# Reshaping a nanobody against thioredoxin

The target is thioredoxin from Enterobacterales: MNKIIELTDQNFEEQVLNSKSFFLVDFWAQWCNPCKILAPILEEISKEYSNKVIVGKLNIEENPNTAPVYSIRSIPTLLLFNNSEVLATKVGAVSKLELKEFLDENIN

The starting nanobody, numbered sequentially along its chain: QLQLVESGGGLVQAGGSMRLSCAASRNISNFIMGWHRQAPGKQRELVAKIEDDDTTYADSVKGRFTISRDNTKNTVYLQMNSLKVEDTAVYYCAAYDTEEYLFYWGQGTQVTVSS

Predicted structure:
Amino acid sequence: MNKIIELTDQNFEEQVLNSKSFFLVDFWAQWCNPCKILAPILEEISKEYSNKVIVGKLNIEENPNTAPVYSIRSIPTLLLFNNSEVLATKVGAVSKLELKEFLDENIN
Amino acid sequence: QLQLVESGGGLVQAGGSMRLSCAASRNISNFIMGWHRQAPGKQRELVAKIEDDDTTYADSVKGRFTISRDNTKNTVYLQMNSLKVEDTAVYYCAAYDTEEYLFYWGQGTQVTVSS
Repeated sequence: MNKIIELTDQNFEEQVLNSKSFFLVDFWAQWCNPCKILAPILEEISKEYSNKVIVGKLNIEENPNTAPVYSIRSIPTLLLFNNSEVLATKVGAVSKLELKEFLDENIN
Repeated sequence: QLQLVESGGGLVQAGGSMRLSCAASRNISNFIMGWHRQAPGKQRELVAKIEDDDTTYADSVKGRFTISRDNTKNTVYLQMNSLKVEDTAVYYCAAYDTEEYLFYWGQGTQVTVSS
């Protein structure tokens, strides 16, 4: 499946922490213009990396309980999960090239 | 950092009115400010937001609720009129710094509307 997963406070454990795959999570909000710039880049990456990483997004306005667990205070923030743990973090809107480099450096 | 403290919640009869206040620890003129609410067993939802003078409301509260702010007091208000039992929730003040991309929540204030 190459579609971006809608994450919530309620499904985060099952979808992300219990995943056997690398999981890239985008923390975002409707008010956040850099988040809107990042969104189409994530759609492209989810297709290009569909065999390597699952991509999901979590709206922090509707789901306020997950970001504090990971000490996220700014958006957009990308967390890369593997084996129930945060492997890497990227803060701020990034270009497609920067996102590809981030993933390639952290996914063996 | 920014601290947000809500006040003004409590018990009110259906059809009544209530005003919530959110005091910020510093100047909020450059923030998008908002009120969200969370009823038991439901996800938190936007109620109202204000960016400069532009306001946005959830459909369920349009015509009944008014968001305003007083930047000289670093305070945001939510005037709630014609309250319904369905408005019962914890109400949270929110702030978004559009320059630093930082998002802040208050601790919430309970509003209970009895029939």

All structures here are predictions, and the binding outcomes are computed from them, not measured.

## Trial 1

Y96->F/L102->E, in the binder's CDR3 loop, is predicted to improve binding. Without its hydroxyl, residue 96 stays against target W31 but trades target C32 and I75 for E61. Binder E102 still packs against target S74, though no longer against R73, and binder F103 gains target A67 and I72. Either substitution could be responsible, and both enter the template, the best design so far.

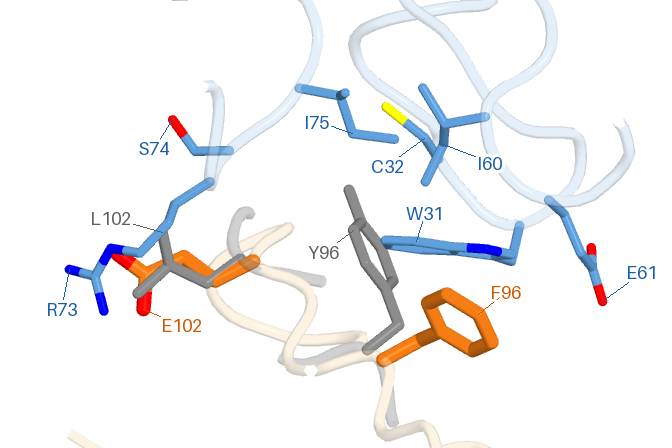
Y96->F/L102->E near target W31, E61 and S74, with old side chains gray, new ones orange and target residues blue. Throughout, dashed lines are the polar contacts of just the one model drawn; the text counts only contacts that most of the models share.

## Trial 2

D97->P/Y101->S/Y104->W ranks far lower than the template. The variant cannot be placed reliably, so only the old contacts offer clues. Binder Y101 lies against target W31, C32 and P34, a surface serine may be too small to cover. Proline could also distort CDR3.

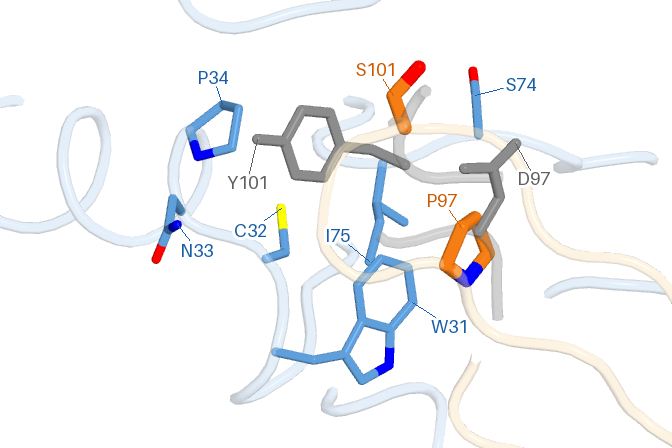
Y101->S/D97->P beside target W31, C32 and P34.

## Trial 3

With D53->T/Y101->N/F103->L, predicted affinity increases sharply. Binder N101 and L103 preserve the backbone hydrogen bonds to target I75 and R73, respectively. N101 adds packing against target I75, while L103 keeps target I60, I72 and R73, gives up A67 and S74, and reaches W31.

The smaller side chains may let CDR3 settle more snugly. The framework adjusts too, with binder Q43 meeting target D9 and N65, while T53 in CDR2 makes no lasting contact. All three substitutions are carried forward.

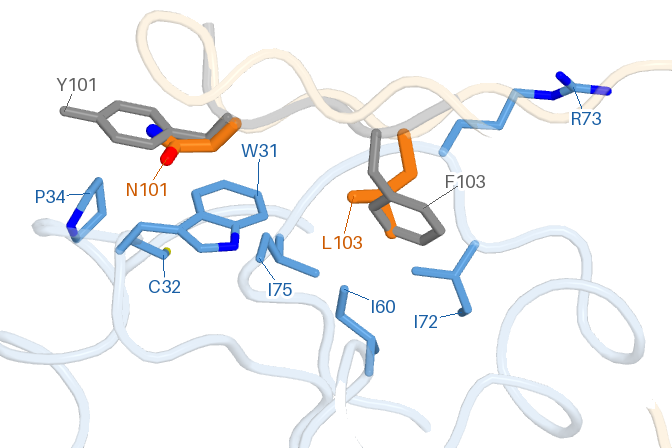
F103->L/Y101->N among target W31, I60, I72 and I75.

## Trial 4

The calculation strongly disfavors F96->L/D97->S/E102->I. No dependable binding mode emerges. In the template, binder F96 rests on target W31, I60 and E61, whereas D97 and E102 only graze the target. Losing the aromatic ring is a plausible cause, although D97 might help shape the loop.

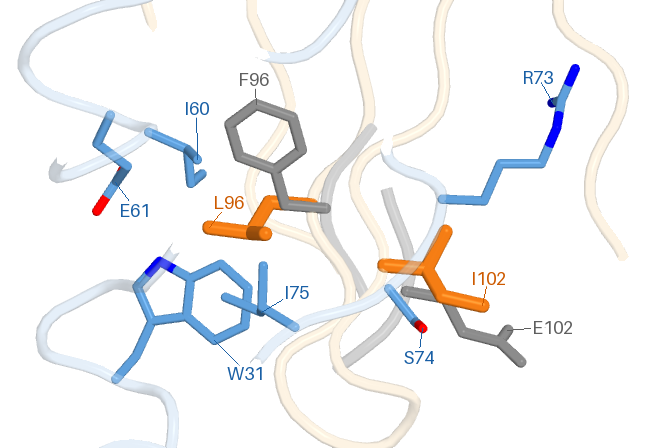
F96->L/E102->I laid onto the template's pose, near target W31, I60 and S74.

## Trial 5

D97->M/E102->Y/L103->Q is predicted to weaken binding greatly. The binder's position becomes uncertain. Glutamine would bring a polar amide to where binder L103 meets the hydrophobic target residues W31, I60 and I72, which is probably costly without a hydrogen-bond partner.

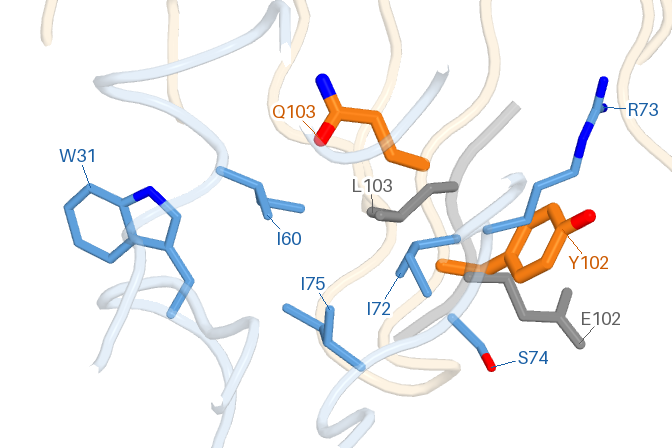
L103->Q/E102->Y with target I60, I72, R73 and S74.

## Trial 6

I32->L/F96->L/N101->S ranks far below the template, and no convincing complex forms in the model. Each replaced binder residue touches target W31, so the combination may dismantle the packing around that tryptophan.

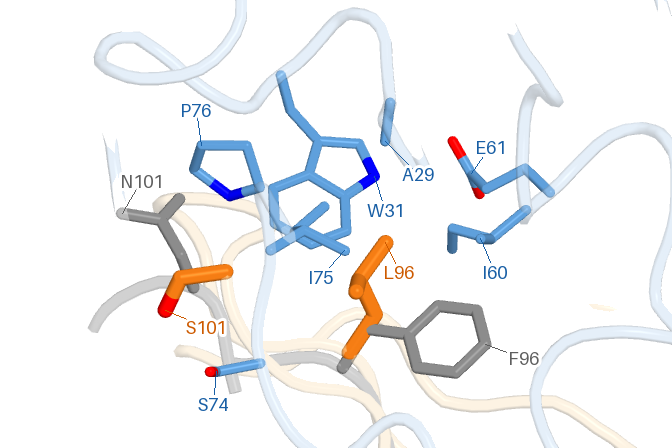
N101->S/F96->L superimposed on the template's pose, beside target W31, I60 and I75.

## Trial 7

Predicted affinity decreases steeply with F31->I/N101->E/L103->F. The model cannot settle on a placement. Binder F31 has no regular target contact, which points toward the CDR3 changes: glutamate would put a charge beside the largely nonpolar target W31, P34 and I75, and phenylalanine restores bulk at 103.

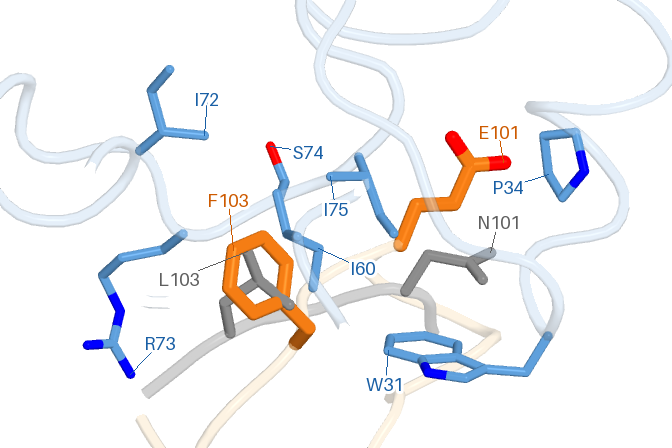
L103->F/N101->E near target W31, P34, I72 and I75.

## Trial 8

D97->M/N101->W/L103->Q is heavily disfavored by the calculation. With no trustworthy pose, the explanation is tentative. Tryptophan may be hard to fit where binder N101 meets target C32 and I75, and glutamine again replaces a hydrophobic contact at 103.

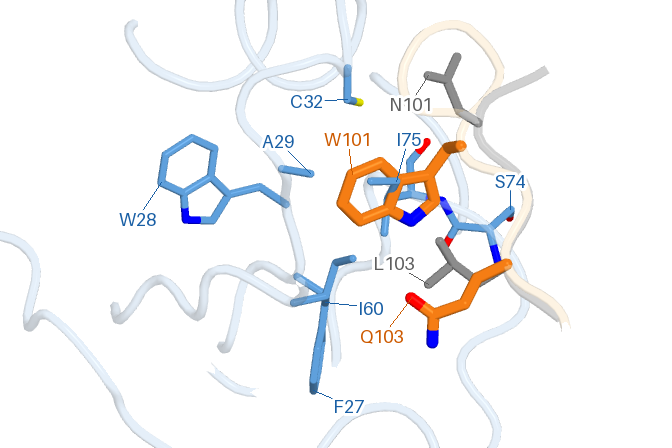
N101->W/L103->Q laid onto the template's pose, with target C32, I60 and I75.

## Trial 9

T53->D/E100->G/L103->F is predicted to impair binding severely. Binder residues 53 and 100 have no steady hold on the target before or after. F103 keeps the backbone bond to target R73 and spreads onto target A67, S74 and I75, but leaves W31. Binder Q43 also loses its hydrogen bond to target D9. The larger ring may seat the nanobody less well despite its wider reach.

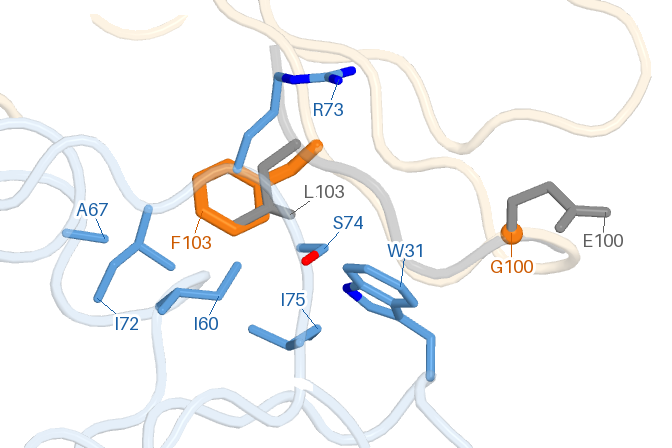
L103->F/E100->G beside target W31, A67, S74 and I75.

## Trial 10

F31->K/E99->I/L103->F also ranks much lower. Binder residues 31 and 99 stay out of regular contact, while F103 repeats the pattern of trial 9, and the bond from binder Q43 to target D9 disappears again. Similar changes with different companions cast suspicion on the phenylalanine.

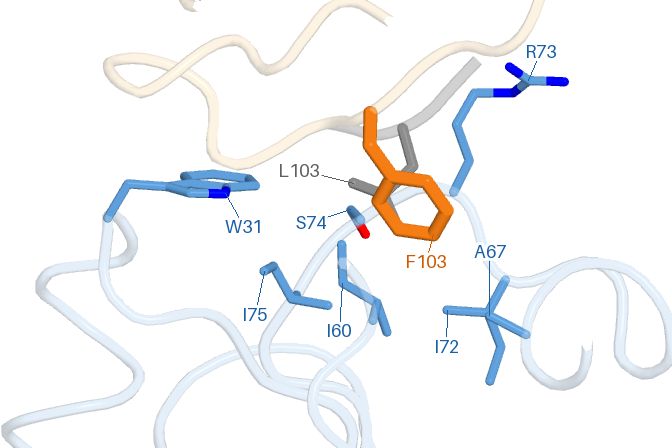
L103->F among target W31, I60, A67 and I72.

## Trial 11

For D97->S/T98->D/L103->T, predicted affinity decreases markedly, and the complex is poorly defined. Aspartate would place a charge where binder T98 touches target W31. Threonine at 103 is shorter and more polar than leucine, and may underfill the space beside target I60 and I72.

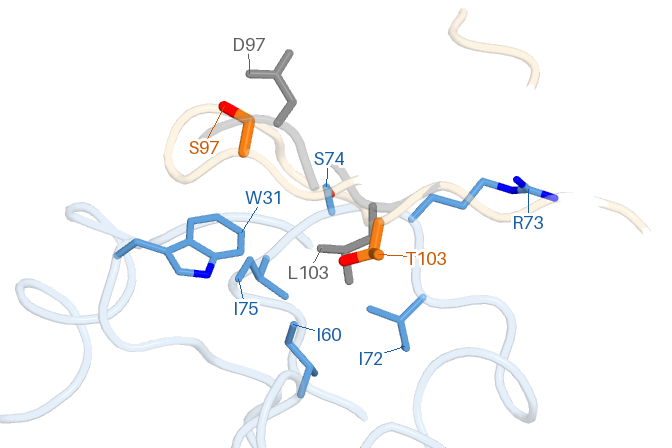
L103->T/D97->S overlaid on the template's pose, near target W31, I60 and I72.

## Trial 12

E100->G/N101->L/L103->Y is predicted to weaken binding substantially. The pose shifts, although the backbone bonds to target I75 and R73 survive. Binder L101 packs only against target P34, letting go of W31, C32 and I75. Binder Y103 gains a hydrogen bond to the backbone of target I72 but loses packing on that residue and W31. The new bond apparently cannot make up for the poorer fit.

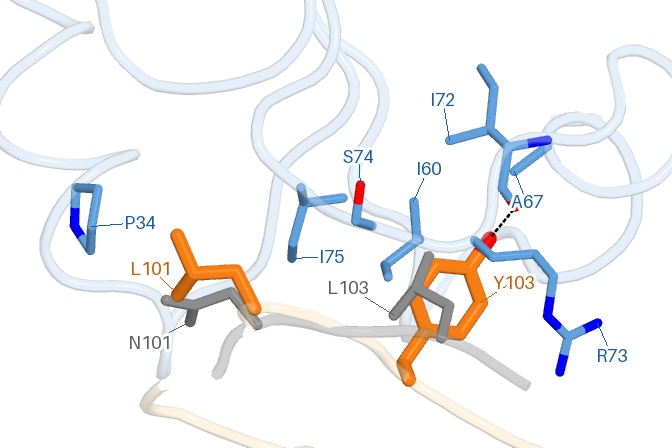
L103->Y/N101->L with target P34, I60, I72 and R73.

## Trial 13

The calculation strongly disfavors F31->K/D52->G/L103->F. Neither binder residue 31 nor 52 engages the target. This time F103 retains target W31, so losing that contact cannot be the whole problem with phenylalanine. The framework change recurs, however: binder Q43 releases target D9, while binder R44 and W105 move onto target P64.

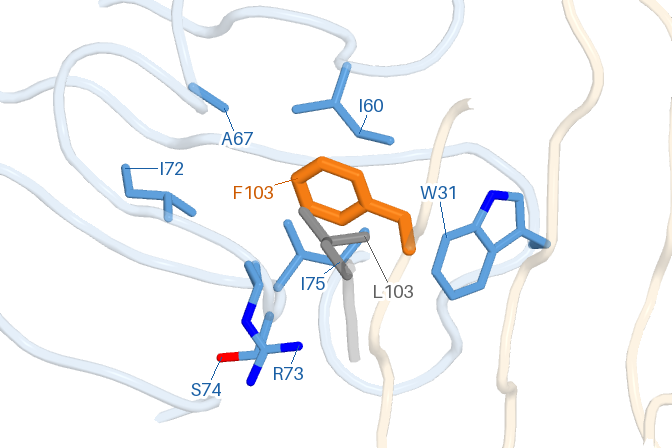
L103->F surrounded by target W31, I60, I72 and I75.

## Trial 14

D97->S/L103->R ranks far lower and yields no credible placement. A long, charged arginine seems ill suited to the hydrophobic patch at target I60 and I72. Yet every variant that replaces binder D97 has lost a reliable pose, so that substitution may matter as well.

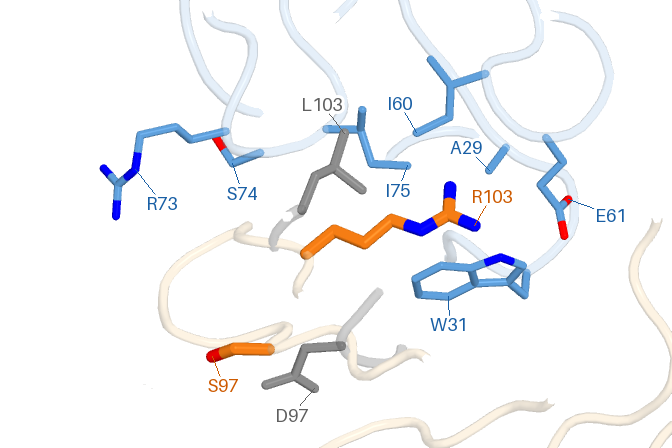
L103->R/D97->S near target W31, I60, E61 and R73.

## Trial 15

T98->V/N101->Q is predicted to impair binding greatly. Both changes are modest, but the binder's position is left unresolved. Valine swaps a hydroxyl for a methyl beside target W31, and glutamine lengthens the side chain facing target C32, P34 and I75. This part of CDR3 appears to need precise geometry.

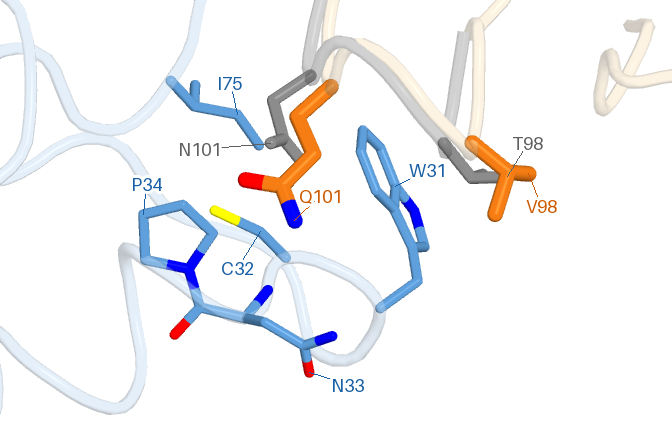
N101->Q/T98->V laid onto the template's pose, beside target W31, C32 and P34.

## Trial 16

F31->K/I32->K/E99->I is predicted to strengthen binding. In CDR1, binder residue 32 exchanges packing on target W31 for a salt bridge with target E61, an acidic group that suits lysine's long, positively charged side chain. K31 and I99 make no persistent contact, so K32 is the likeliest contributor, though it is not tested alone.

All three join the template. Since K31 and I99 are tolerated here, F103 looks still more likely to explain trial 10.

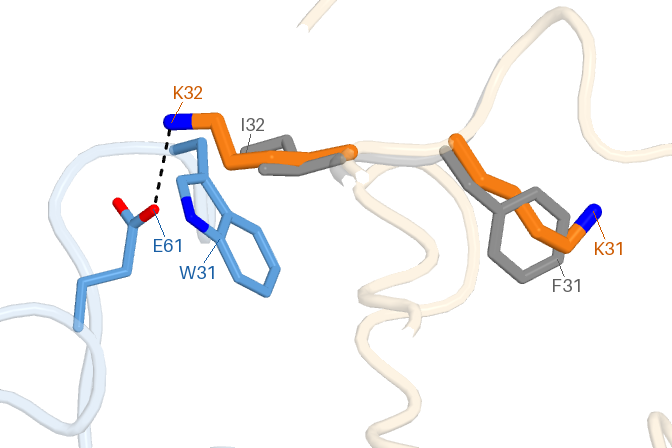
I32->K/F31->K with target W31 and E61.

## Trial 17

F96->Y/N101->Y ranks far below the new template. Both tyrosines touch the same target residues as the side chains they replace, and the backbone bond to target I75 remains. The contacts do not explain this drop.

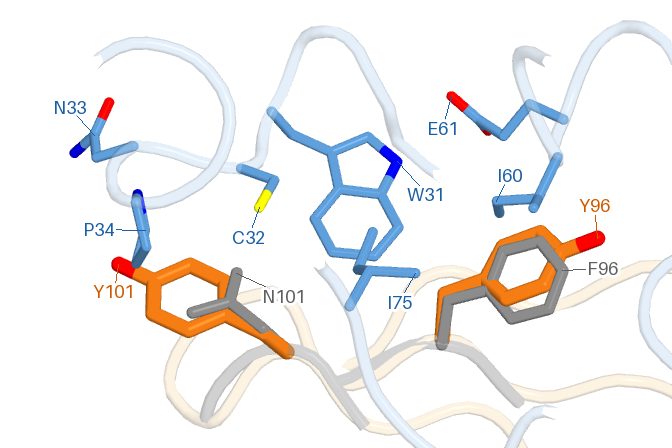
N101->Y/F96->Y among target W31, P34, E61 and I75.

## Trial 18

With F96->P/T98->R/N101->D, predicted affinity decreases sharply. The nanobody adopts a different pose. Binder residues 96 and 98 come away from target W31, and D101 pairs its backbone with target A93 instead of I75. A proline and two new charges probably make the original loop fit untenable.

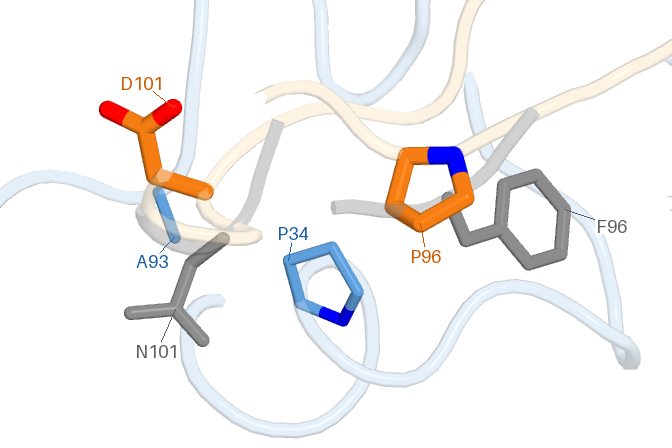
N101->D/F96->P near target P34 and A93, with the old binder laid onto the new pose.

## What this target wants

The best design comes from trial 16 and ranks far higher than the start. It carries F31->K/I32->K/D53->T/Y96->F/E99->I/Y101->N/L102->E/F103->L, and its interface is predicted with confidence.

Its sequence: QLQLVESGGGLVQAGGSMRLSCAASRNISNKKMGWHRQAPGKQRELVAKIEDTDTTYADSVKGRFTISRDNTKNTVYLQMNSLKVEDTAVYYCAAFDTIENELYWGQGTQVTVSS

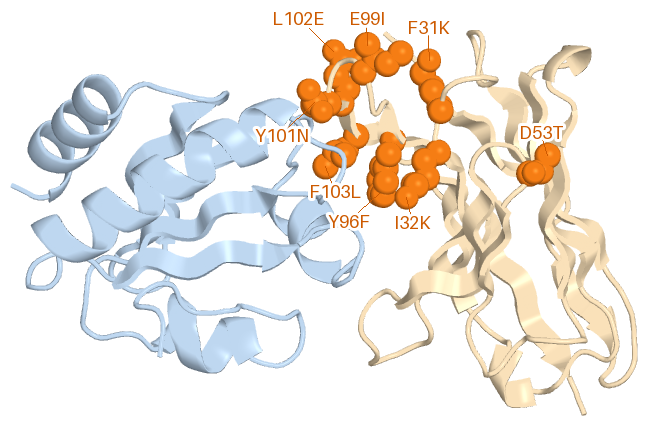
The whole final complex, with the target pale blue, the binder pale orange and side chains that differ from the start as orange spheres.

The predictions favor a CDR3 that pairs its backbone with target R73 and I75 while gathering side chains around target W31. On the binder, that means an aromatic phenylalanine at 96, a small threonine at 98, a compact, neutral asparagine at 101, and a medium-sized hydrophobic leucine at 103, facing target I60 and I72.

Around this core, they favor positive charge near target E61, supplied by binder K32 and K49. The framework contributes too: binder Q43 and R44 hydrogen-bond to target D9 and N65, and binder H36 and W105 cover target P64, A67 and P68.

The calculation disfavors designs that put an aromatic, polar or charged residue at binder position 103, replace N101 or F96, or disturb D97 and T98. Every trial combines substitutions, so these preferences are inferred from patterns across designs, with the most consistent evidence at positions 101 and 103.